The binder in this study covered a mixed surface of strand, loop and helix on a bacterial PqqD family protein. The binder was an antibody Fv, with its heavy and light chains each numbered sequentially. All structures and outcomes described here were computed, and none was tested by experiment.

Target sequence: MFGKKSSNINYLELTPLTAKEFTYENGFVTILIPKFKNALFKSMIPKKKSPYIKIKLDELGSGVWIAIDGIKKVENIVTELSEQFGEKIHPAEERIIKYLTELYGHKFIGFKELQKA

Starting design: VH: DVQLQESGPSLVKPSQTLSLTCSVTGDSVENIILSWIRKFPGNRLEYMGYVYPNGITFYNPSLKSRISITRDTSKNQYYLDLNSVTTEDTATYYCANKNIYYWGQGTLVTVSA VL: DIVLTQSPATLSVTPGNSVSLSCRASQSISNYRHWYQQKSHESPRLLIKYGKRLESGIPSRFRGRGRGTRFRLSINSVETEDFGMYFCQQSLNQLFTFGGGTKLEIK

This is the structural model for those sequences.
């Protein structure tokens, strides 16, 4: 099924950057999504409750997230993660592009090349 | 290639704020995640924290009440402020990318009366 | 914090001989371990990432090995340009930590 990937975008040439706060412990990323964007509504959260919705990534998705530094292109991330995870991430290119596409669609990451008009 | 360069005063008096700038140049360098690291006399390295282009930060808990890392994305500049310094803050300060694969040249800051 | 303990603190070697530098972590850090070299008046230079991956431009005489809490950097046939400080580093947690360093010096 090839319907979702744009044939006009070479994802390997894109430079990703993260757009959300996160924690990273024991090899696992948890993305932190604010429950409210407005400071007035944020003050309405009970003090003992987290102001965030937390999304924990699996080990491979955590690896993808951590590899993002705003400098490396996707093709270099693929190489790096293939070395780190070996056969666990195979086929690496397809799986990494899928992870990045999902993160981009949820606005958890951006791509430098797509932000400039 | 990405190039990182630290700048700021080499001498700061105790109780003052240490303020440094990291300038980032090179192709496609907008919107990077920038880290600060320092090396003490005696060769101990300490990771200080990072800042995202959108202002999101992480700080080493040992520094959290004194440290501020900020940026000006229009200038590709990143800033370290460390408040209430003592002689124990004397170190060489480096900026680097998030995973610390690429380091600046470093700048020595001495805290002395 | 994850504590990394390097040994020895200083290692004297005659050029041409081989050495091995040790790093011990306070907990298992899997392959989230890296090695850096720092020569006098220079910035740290990445040598090895993820335990065994050689960084581009680093000579093949450098080799990372080990598992769990104990790992090593080997240098086969030390050259005069290799003298300096060596640091291990972990990236298992958001707070990166470093070993105390091993000074490699001419015997």
């Amino acid at each position: 099924m090839f319907g979702k990937k744009s044939s006009n975008i070479n994802y390997l040439e894109l430079t990703p950057l993260t757009a959300k706060e996160f924690t990273y412990e024991n090899g696992f990323v948890t993305i932190l999504i604010p429950k409210f964007k407005n400071a007035l509504f944020k003050s309405m959260i009970p003090k003992k409750k987290s102001p965030y919705i937390k999304i924990k990534l699996d080990e491979l998705g955590s690896g993808v997230w951590i590899a993002i530094d705003g400098i490396k292109k996707v093709e270099n991330i693929v190489t790096e993660l293939s070395e780190q995870f070996g056969e666990k991430i195979h086929p690496a290119e397809e799986r990494i592009i899928k992870y990045l596409t999902e993160l981009y669609g949820h606005k958890f990451i951006g791509f430098k090349e797509l932000q400039k008009a | 290639d990405v190039q990182l360069q630290e700048s700021g005063p080499s001498l700061v008096k105790p109780s003052q704020t240490l303020s440094l700038t990291c300038s980032v140049t090179g192709d496609s360098v907008e919107n990077i995640i920038l880290s600060w690291i320092r090396k003490f006399p005696g060769n101990r390295l300490e990771y200080m924290g990072y800042v995202y282009p959108n202002g999101i930060t992480f700080y080493n808990p040992s520094l959290k009440s004194r440290i501020s890392i900020t940026r000006d994305t229009s200038k590709n500049q990143y800033y370290l402020d460390l408040n209430s310094v003592t002689t124990e803050d004397t170190a060489t300060y480096y900026c680097a990318n998030k995973n610390i694969y690429y380091w600046g040249q470093g700048t020595l800051v001495t805290v002395s009366a | 914090d994850i504590v990394l303990t390097q040994s020895p603190a200083t290692l004297s070697v005659t050029p041409g001989n081989s050495v091995s530098l040790s790093c011990r972590a306070s907990q298992s850090i899997s392959n989230y371990r890296h090695w850096y070299q720092q020569k006098s008046h220079e910035s740290p230079r990445l040598l090895i990432k993820y335990g065994k991956r050689l960084e581009s431009g680093i000579p093949s005489r450098f080799r990372g090995r080990g598992r769990g809490t104990r790992f090593r950097l080997s240098i086969n046939s030390v050259e005069t340009e290799d003298f300096g400080m060596y640091f291990c580093q972990q990236s298992l947690n958001q707070l990166f930590t470093f070993g105390g360093g091993t000074k490699l010096e001419i015997k």

In the starting model, the heavy chain lay against the target's Thr18 to Phe22, the Ile68 to Ile71 loop and Lys112. Light CDR-L3 followed the target's strand from Phe22 into the turn at Asn26 and Gly27, while CDR-L1 and CDR-L2 met the helix bearing Glu80, Glu83 and Gln84. Each mutant was made from the best design so far, the incumbent, and compared with it.

Heavy I32L, in CDR-H1, was predicted to bind far more weakly. Ile32 had rested against the target's Ile71, and with leucine the complex could not be modelled reliably. The two side chains share size and hydrophobicity but branch at different carbons, so shape probably mattered here.

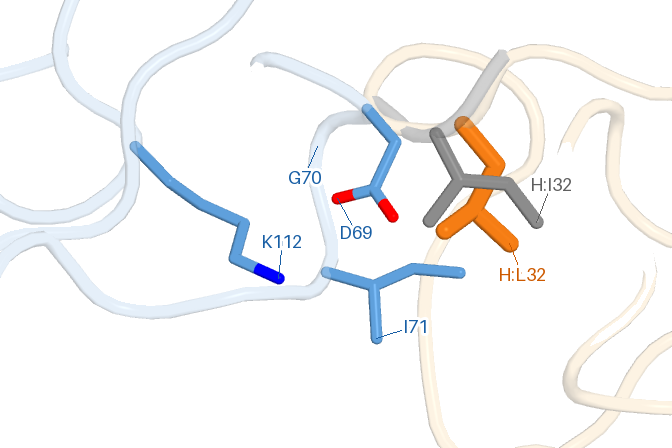
Heavy I32L near the target's Asp69, Gly70, Ile71 and Lys112, with the old side chain gray, the new one orange and target residues blue. Each close-up shows one of several predicted models, with close polar atoms joined by dashes; only those that persist from model to model count as bonds in the text.

Heavy Y52T with light Q94F underperformed badly in silico and gave no dependable binding geometry. Heavy Tyr52 had covered the target's Thr18 and Phe22, a span threonine is probably too short for. Light Gln94 had lain along the target's Thr23 and Tyr24, hydrogen bonding to the backbone of Phe22 and Tyr24. Phenylalanine has no polar side-chain group, but either substitution could have been responsible.

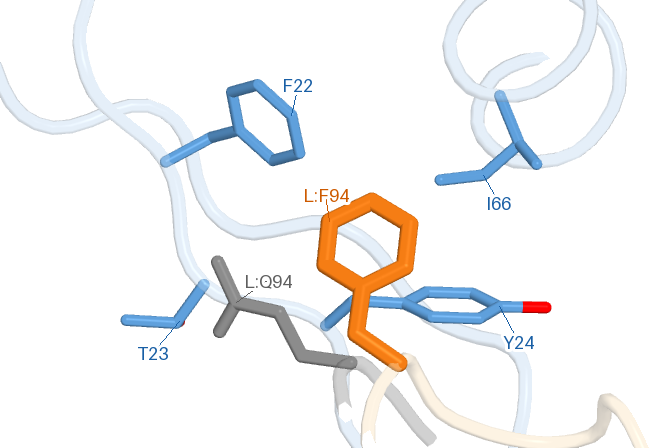
Light Q94F beside the target's Phe22, Thr23 and Tyr24.

With heavy N31Y and light L92Y, the modelled interaction became much stronger. Heavy Asn31 had only grazed the target, whereas tyrosine packed against its Leu17 and Lys112. Light Tyr92 kept leucine's main-chain bond to the target's Gly27, added hydrogen bonds to the Asn26 backbone and lay against both residues. The rings plausibly covered surface that the smaller side chains had left open.

Elsewhere, heavy Ser28, heavy Tyr101 and light Ser91 gained hydrogen bonds to the target's Lys112, Asp69 and Tyr24 respectively, while heavy Glu30 lost its bond to Lys112 and light Tyr50 its bond to Gln84. This mutant became the incumbent.

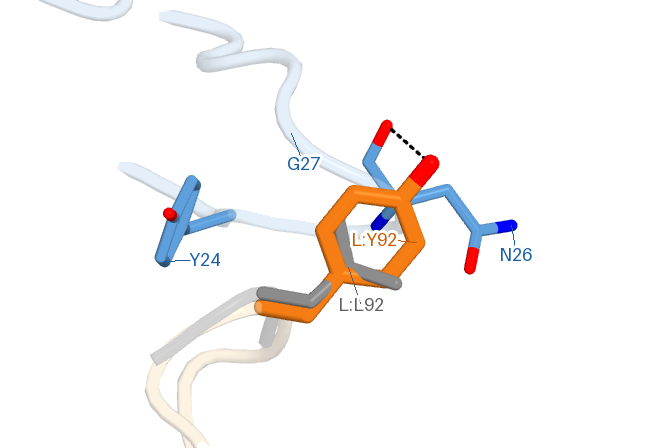
Light L92Y beside the target's Tyr24, Asn26 and Gly27.

Combining light Y32E and N93R was predicted to impair binding severely, leaving the Fv's placement uncertain. Tyr32 had hydrogen bonded to the target's Gln84, and Asn93 to the backbone of its Asn26. Both neutral residues became charged, and the glutamate may have been poorly suited to a helix already carrying Glu80 and Glu83.

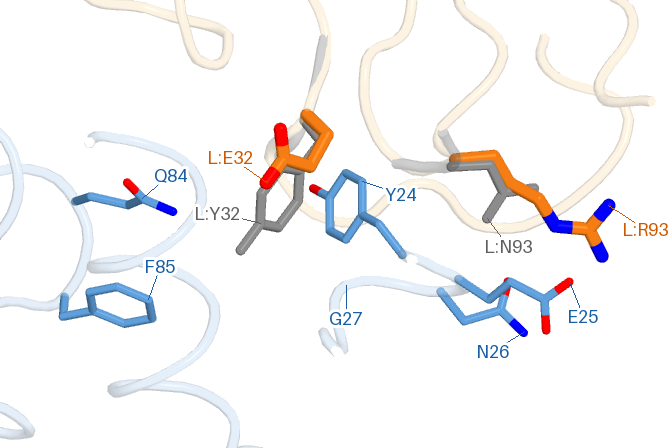
Light Y32E and N93R laid onto the earlier design's pose, with the target's Tyr24 to Gly27, Gln84 and Phe85.

Heavy Y101D with the reversion light Y92L weakened the modelled interaction. Heavy Tyr101, in CDR-H3, had hydrogen bonded to the target's Asp69; aspartate, shorter and of the same charge as that partner, made no lasting contact. Light Leu92 retained the main-chain pairing with the target's turn but lost the additional bond to Asn26 and the packing against Gly27. Heavy Tyr102 also left the target's Ile71, so the cost could not be assigned to one site.

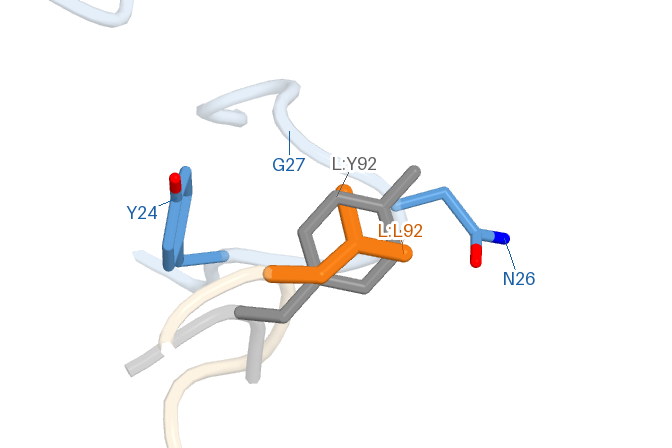
Light Y92L beside the target's Tyr24, Asn26 and Gly27.

The mutant carrying heavy Y101I and light Q94W was predicted to bind much more weakly, and no trustworthy complex emerged. Isoleucine could not supply heavy Tyr101's hydrogen bond to the target's Asp69. Tryptophan, like phenylalanine before it, put a bulky ring where light Gln94 had bonded to the target's backbone, suggesting that this strand suited a slender polar neighbor.

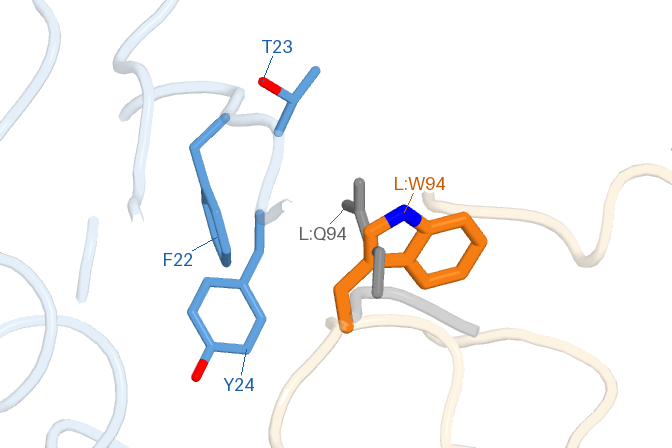
Light Q94W beside the target's Phe22, Thr23 and Tyr24.

Heavy I33V plus light N93Y fell far below the incumbent in silico, with its docking unresolved. Valine shortened the heavy-chain residue that had rested on the target's Asp69. Tyrosine replaced the compact light-chain amide at the target's Asn26 backbone. Both mutants at light position 93 had introduced longer side chains, so space may have been limited, although neither tested that position alone.

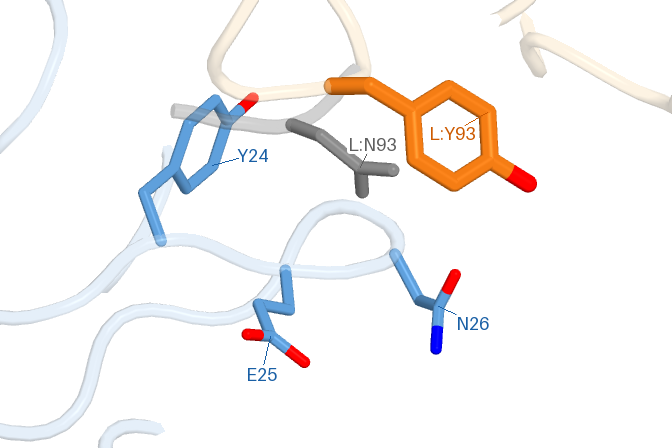
Light N93Y beside the target's Tyr24, Glu25 and Asn26.

Heavy I56N, in CDR-H2, greatly weakened the modelled interaction. Ile56 had packed against the target's Lys20 and Glu21, and the asparagine mutant could not be placed with any certainty. Lysine and glutamate carry their charges at the ends of hydrocarbon stems, which probably favored a nonpolar partner over a short amide.

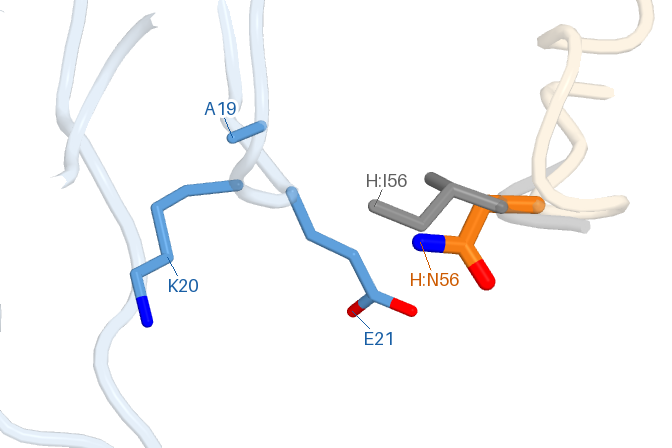
Heavy I56N beside the target's Ala19, Lys20 and Glu21.

Reverting with heavy Y31N while adding light G51T was predicted to impair binding. Heavy Asn31 touched the target's Leu17 and Gly70 but lacked the tyrosine's packing against Lys112, which now formed a salt bridge with heavy Glu30. Light position 51 had no persistent target contact as either residue. Losing the ring was a plausible cause, though replacing a flexible glycine could also have strained CDR-L2.

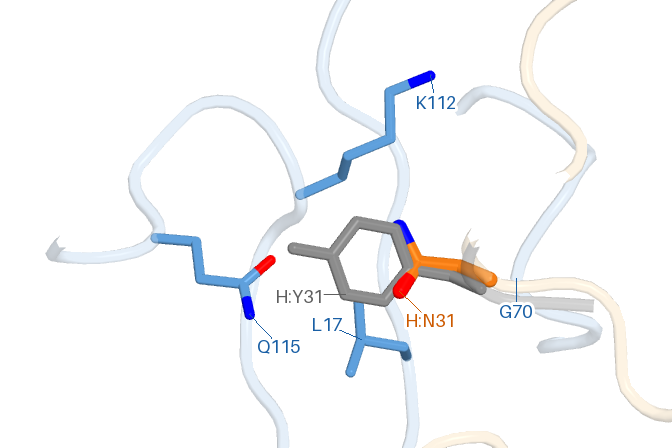
Heavy Y31N beside the target's Leu17, Gly70, Lys112 and Gln115.

Heavy Y101V and Y102I together underperformed in silico. Tyr101 had bonded to the target's Asp69 and Tyr102 had leaned on its Ile71, but neither replacement stayed in touch with the target. Light Tyr50 also lost its packing against the target's Glu80. Short branched side chains apparently lacked the reach that CDR-H3 needed here.

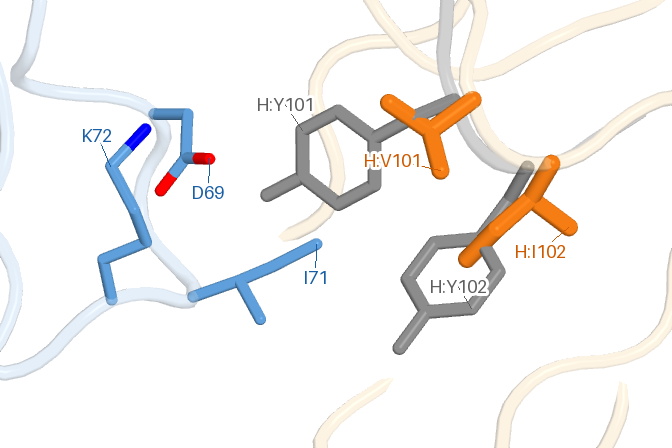
Heavy Y101V and Y102I near the target's Asp69, Ile71 and Lys72.

The pairing of heavy I56M and F58Y was predicted to bind more tightly. Methionine packed against the target's Lys20 and Glu21 as isoleucine had, consistent with a preference for nonpolar side chains there. Position 58 made no sustained target contact before or after, and light Tyr50 lost its packing against the target's Glu80. The contacts therefore did not explain the gain. Both substitutions were carried forward in the new incumbent.

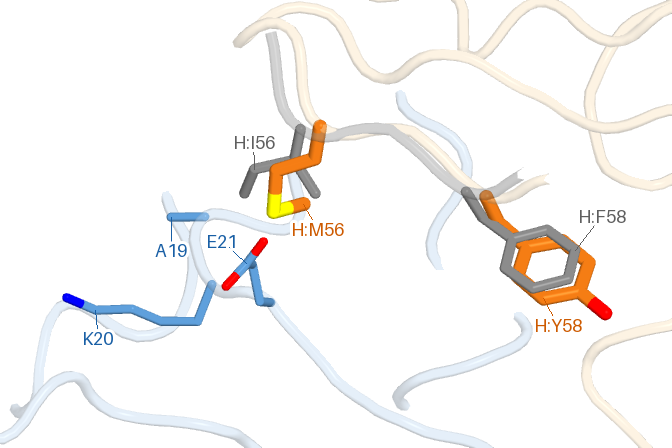
Heavy I56M and F58Y with the target's Ala19, Lys20 and Glu21.

Heavy N99F with light S91G made the modelled interaction far weaker and left the complex ill defined. Heavy Asn99 had hydrogen bonded to the backbone of the target's Ile66, which a phenyl ring cannot do. Light Ser91 had bonded to the target's Tyr24 through its own main chain. Glycine keeps those atoms, but its flexibility may have loosened CDR-L3.

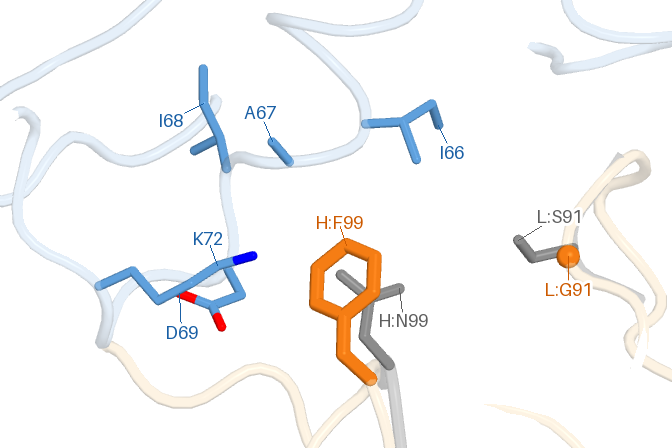
Heavy N99F and light S91G, with the target's Ile66 to Asp69 and Lys72.

Heavy Y52W and light Y32F underperformed by a wide margin in silico, yielding no credible arrangement of the partners. Tryptophan enlarged the ring that had fitted against the target's Thr18 and Phe22. Light Tyr32 had both packed against and hydrogen bonded to the target's Gln84, and phenylalanine lacked its hydroxyl. Keeping both positions aromatic was not enough.

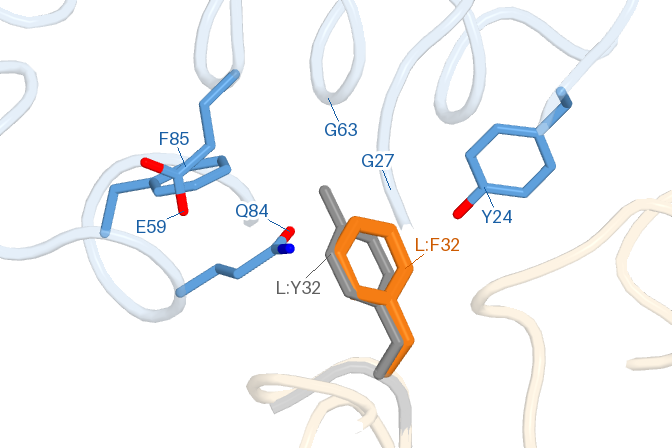
Light Y32F laid onto the earlier design's pose, with target residues including Tyr24, Gln84 and Phe85.

Heavy P53Y was predicted to impair binding greatly. Proline had made no regular contact with the target, whereas tyrosine packed against its Leu17 and Thr18 and hydrogen bonded to Thr18. Light Tyr50 also gained contacts with the target's Glu80. However, heavy Met56 lost the target's Lys20, heavy Asn99 its bond to Ile66, and light Lys49 its packing against Glu80. Proline may have held CDR-H2 in a useful shape, or the ring may have shifted the Fv. New local contacts did not guarantee a better interface.

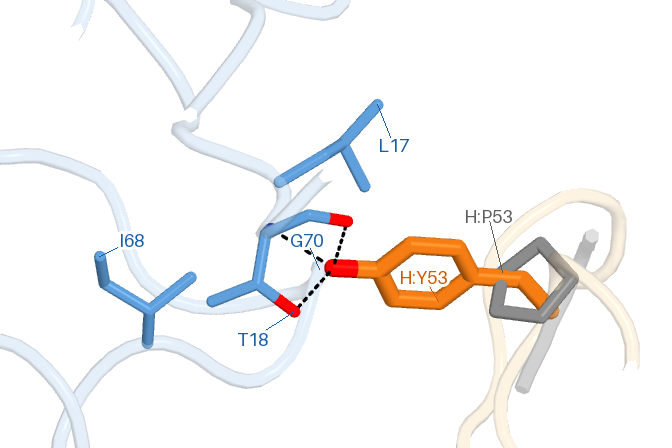
Heavy P53Y beside the target's Leu17, Thr18, Ile68 and Gly70.

For heavy I33T with heavy Y52N, predicted binding was much weaker and the Fv's position doubtful. Smaller polar residues replaced those that had packed against the target's Asp69 and against its Thr18 and Phe22. Threonine, tryptophan and asparagine at position 52 had now all accompanied large setbacks, suggesting a specific fit for tyrosine, though each came with another substitution.

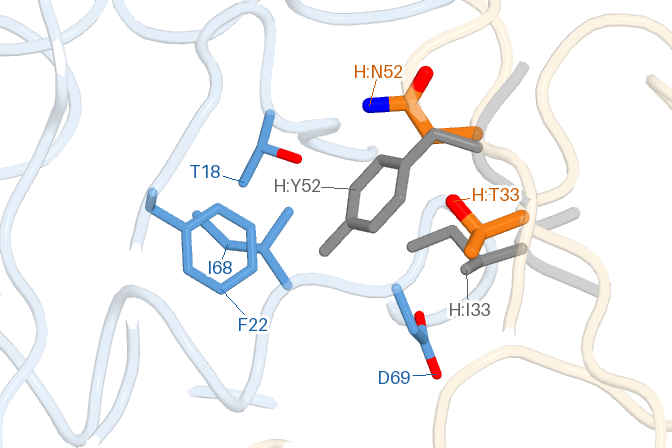
Heavy I33T and Y52N with the target's Thr18, Phe22, Ile68 and Asp69.

Heavy S28I together with light Y92L strongly underperformed in silico, with no reliable model of the complex. Isoleucine removed the hydroxyl with which heavy Ser28 could bond to the target's Lys112, and leucine again removed the light-chain ring from the target's Asn26 and Gly27. Earlier designs with light Leu92 had still docked, which cast suspicion on S28I without isolating it.

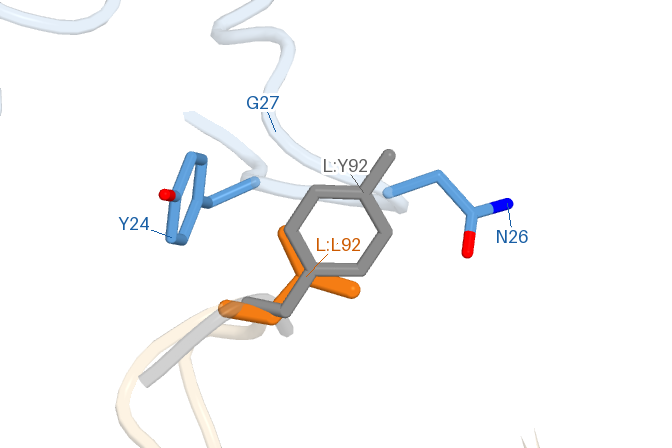
Light Y92L with the target's Tyr24, Asn26 and Gly27.

Light R53S, in CDR-L2, was predicted to improve binding. Arginine had packed against the target's Glu83 and formed a salt bridge with it, while serine made a hydrogen bond to the same residue. Light Tyr50 regained its packing against the target's Glu80, although light Lys49 lost its packing and salt bridge there, and light Gln94 its bond to the target's Phe22. Exposed salt bridges often contribute little because water competes for them, and the smaller residue may have let the loop settle better against the helix. This mutant became the incumbent.

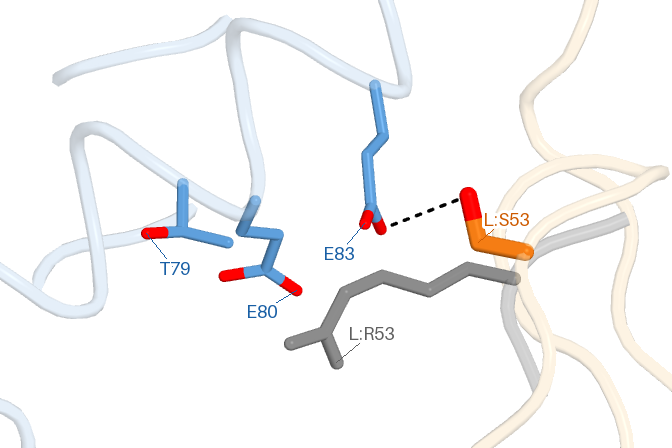
Light R53S beside the target's Thr79, Glu80 and Glu83.

That design was the best overall. It carried heavy N31Y, I56M and F58Y with light R53S and L92Y, had a confidently modelled interface, and far outperformed the starting design in silico.

Final design: VH: DVQLQESGPSLVKPSQTLSLTCSVTGDSVEYIILSWIRKFPGNRLEYMGYVYPNGMTYYNPSLKSRISITRDTSKNQYYLDLNSVTTEDTATYYCANKNIYYWGQGTLVTVSA VL: DIVLTQSPATLSVTPGNSVSLSCRASQSISNYRHWYQQKSHESPRLLIKYGKSLESGIPSRFRGRGRGTRFRLSINSVETEDFGMYFCQQSYNQLFTFGGGTKLEIK

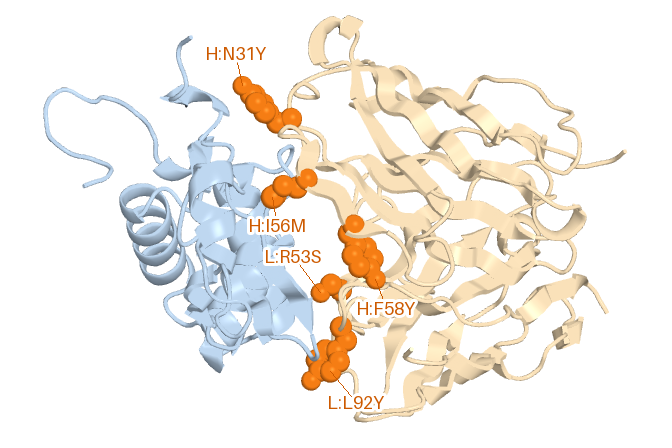
The whole final complex, with the target pale blue, the binder pale orange and the side chains that differ from the start as orange spheres.

Taken together, the predictions favored tyrosine at heavy 31, over the target's Leu17 and Lys112, and at light 92, over its Asn26 and Gly27. They favored isoleucine at heavy 32, against the target's Ile71, and a nonpolar side chain at heavy 56, against its Lys20 and Glu21. They also supported keeping heavy Ile33 and Tyr101 at the target's Asp69, heavy Tyr102 at Ile71 and heavy Tyr52 over Thr18 and Phe22, though this evidence came from paired substitutions.

With the same caveat, the target's exposed backbone appeared to suit amides at heavy 99 and light 93 and 94, while its Lys112 and Gln84 suited the hydroxyls of heavy Ser28 and light Tyr32. At the target's Glu83, a small neutral hydrogen-bonding residue at light 53 was preferred to arginine. The predictions argued against bulky replacements for those amides, shortening the CDR-H3 tyrosines, exchanging heavy Pro53 for a large aromatic residue, and assuming that a swap as mild as isoleucine to leucine would be harmless.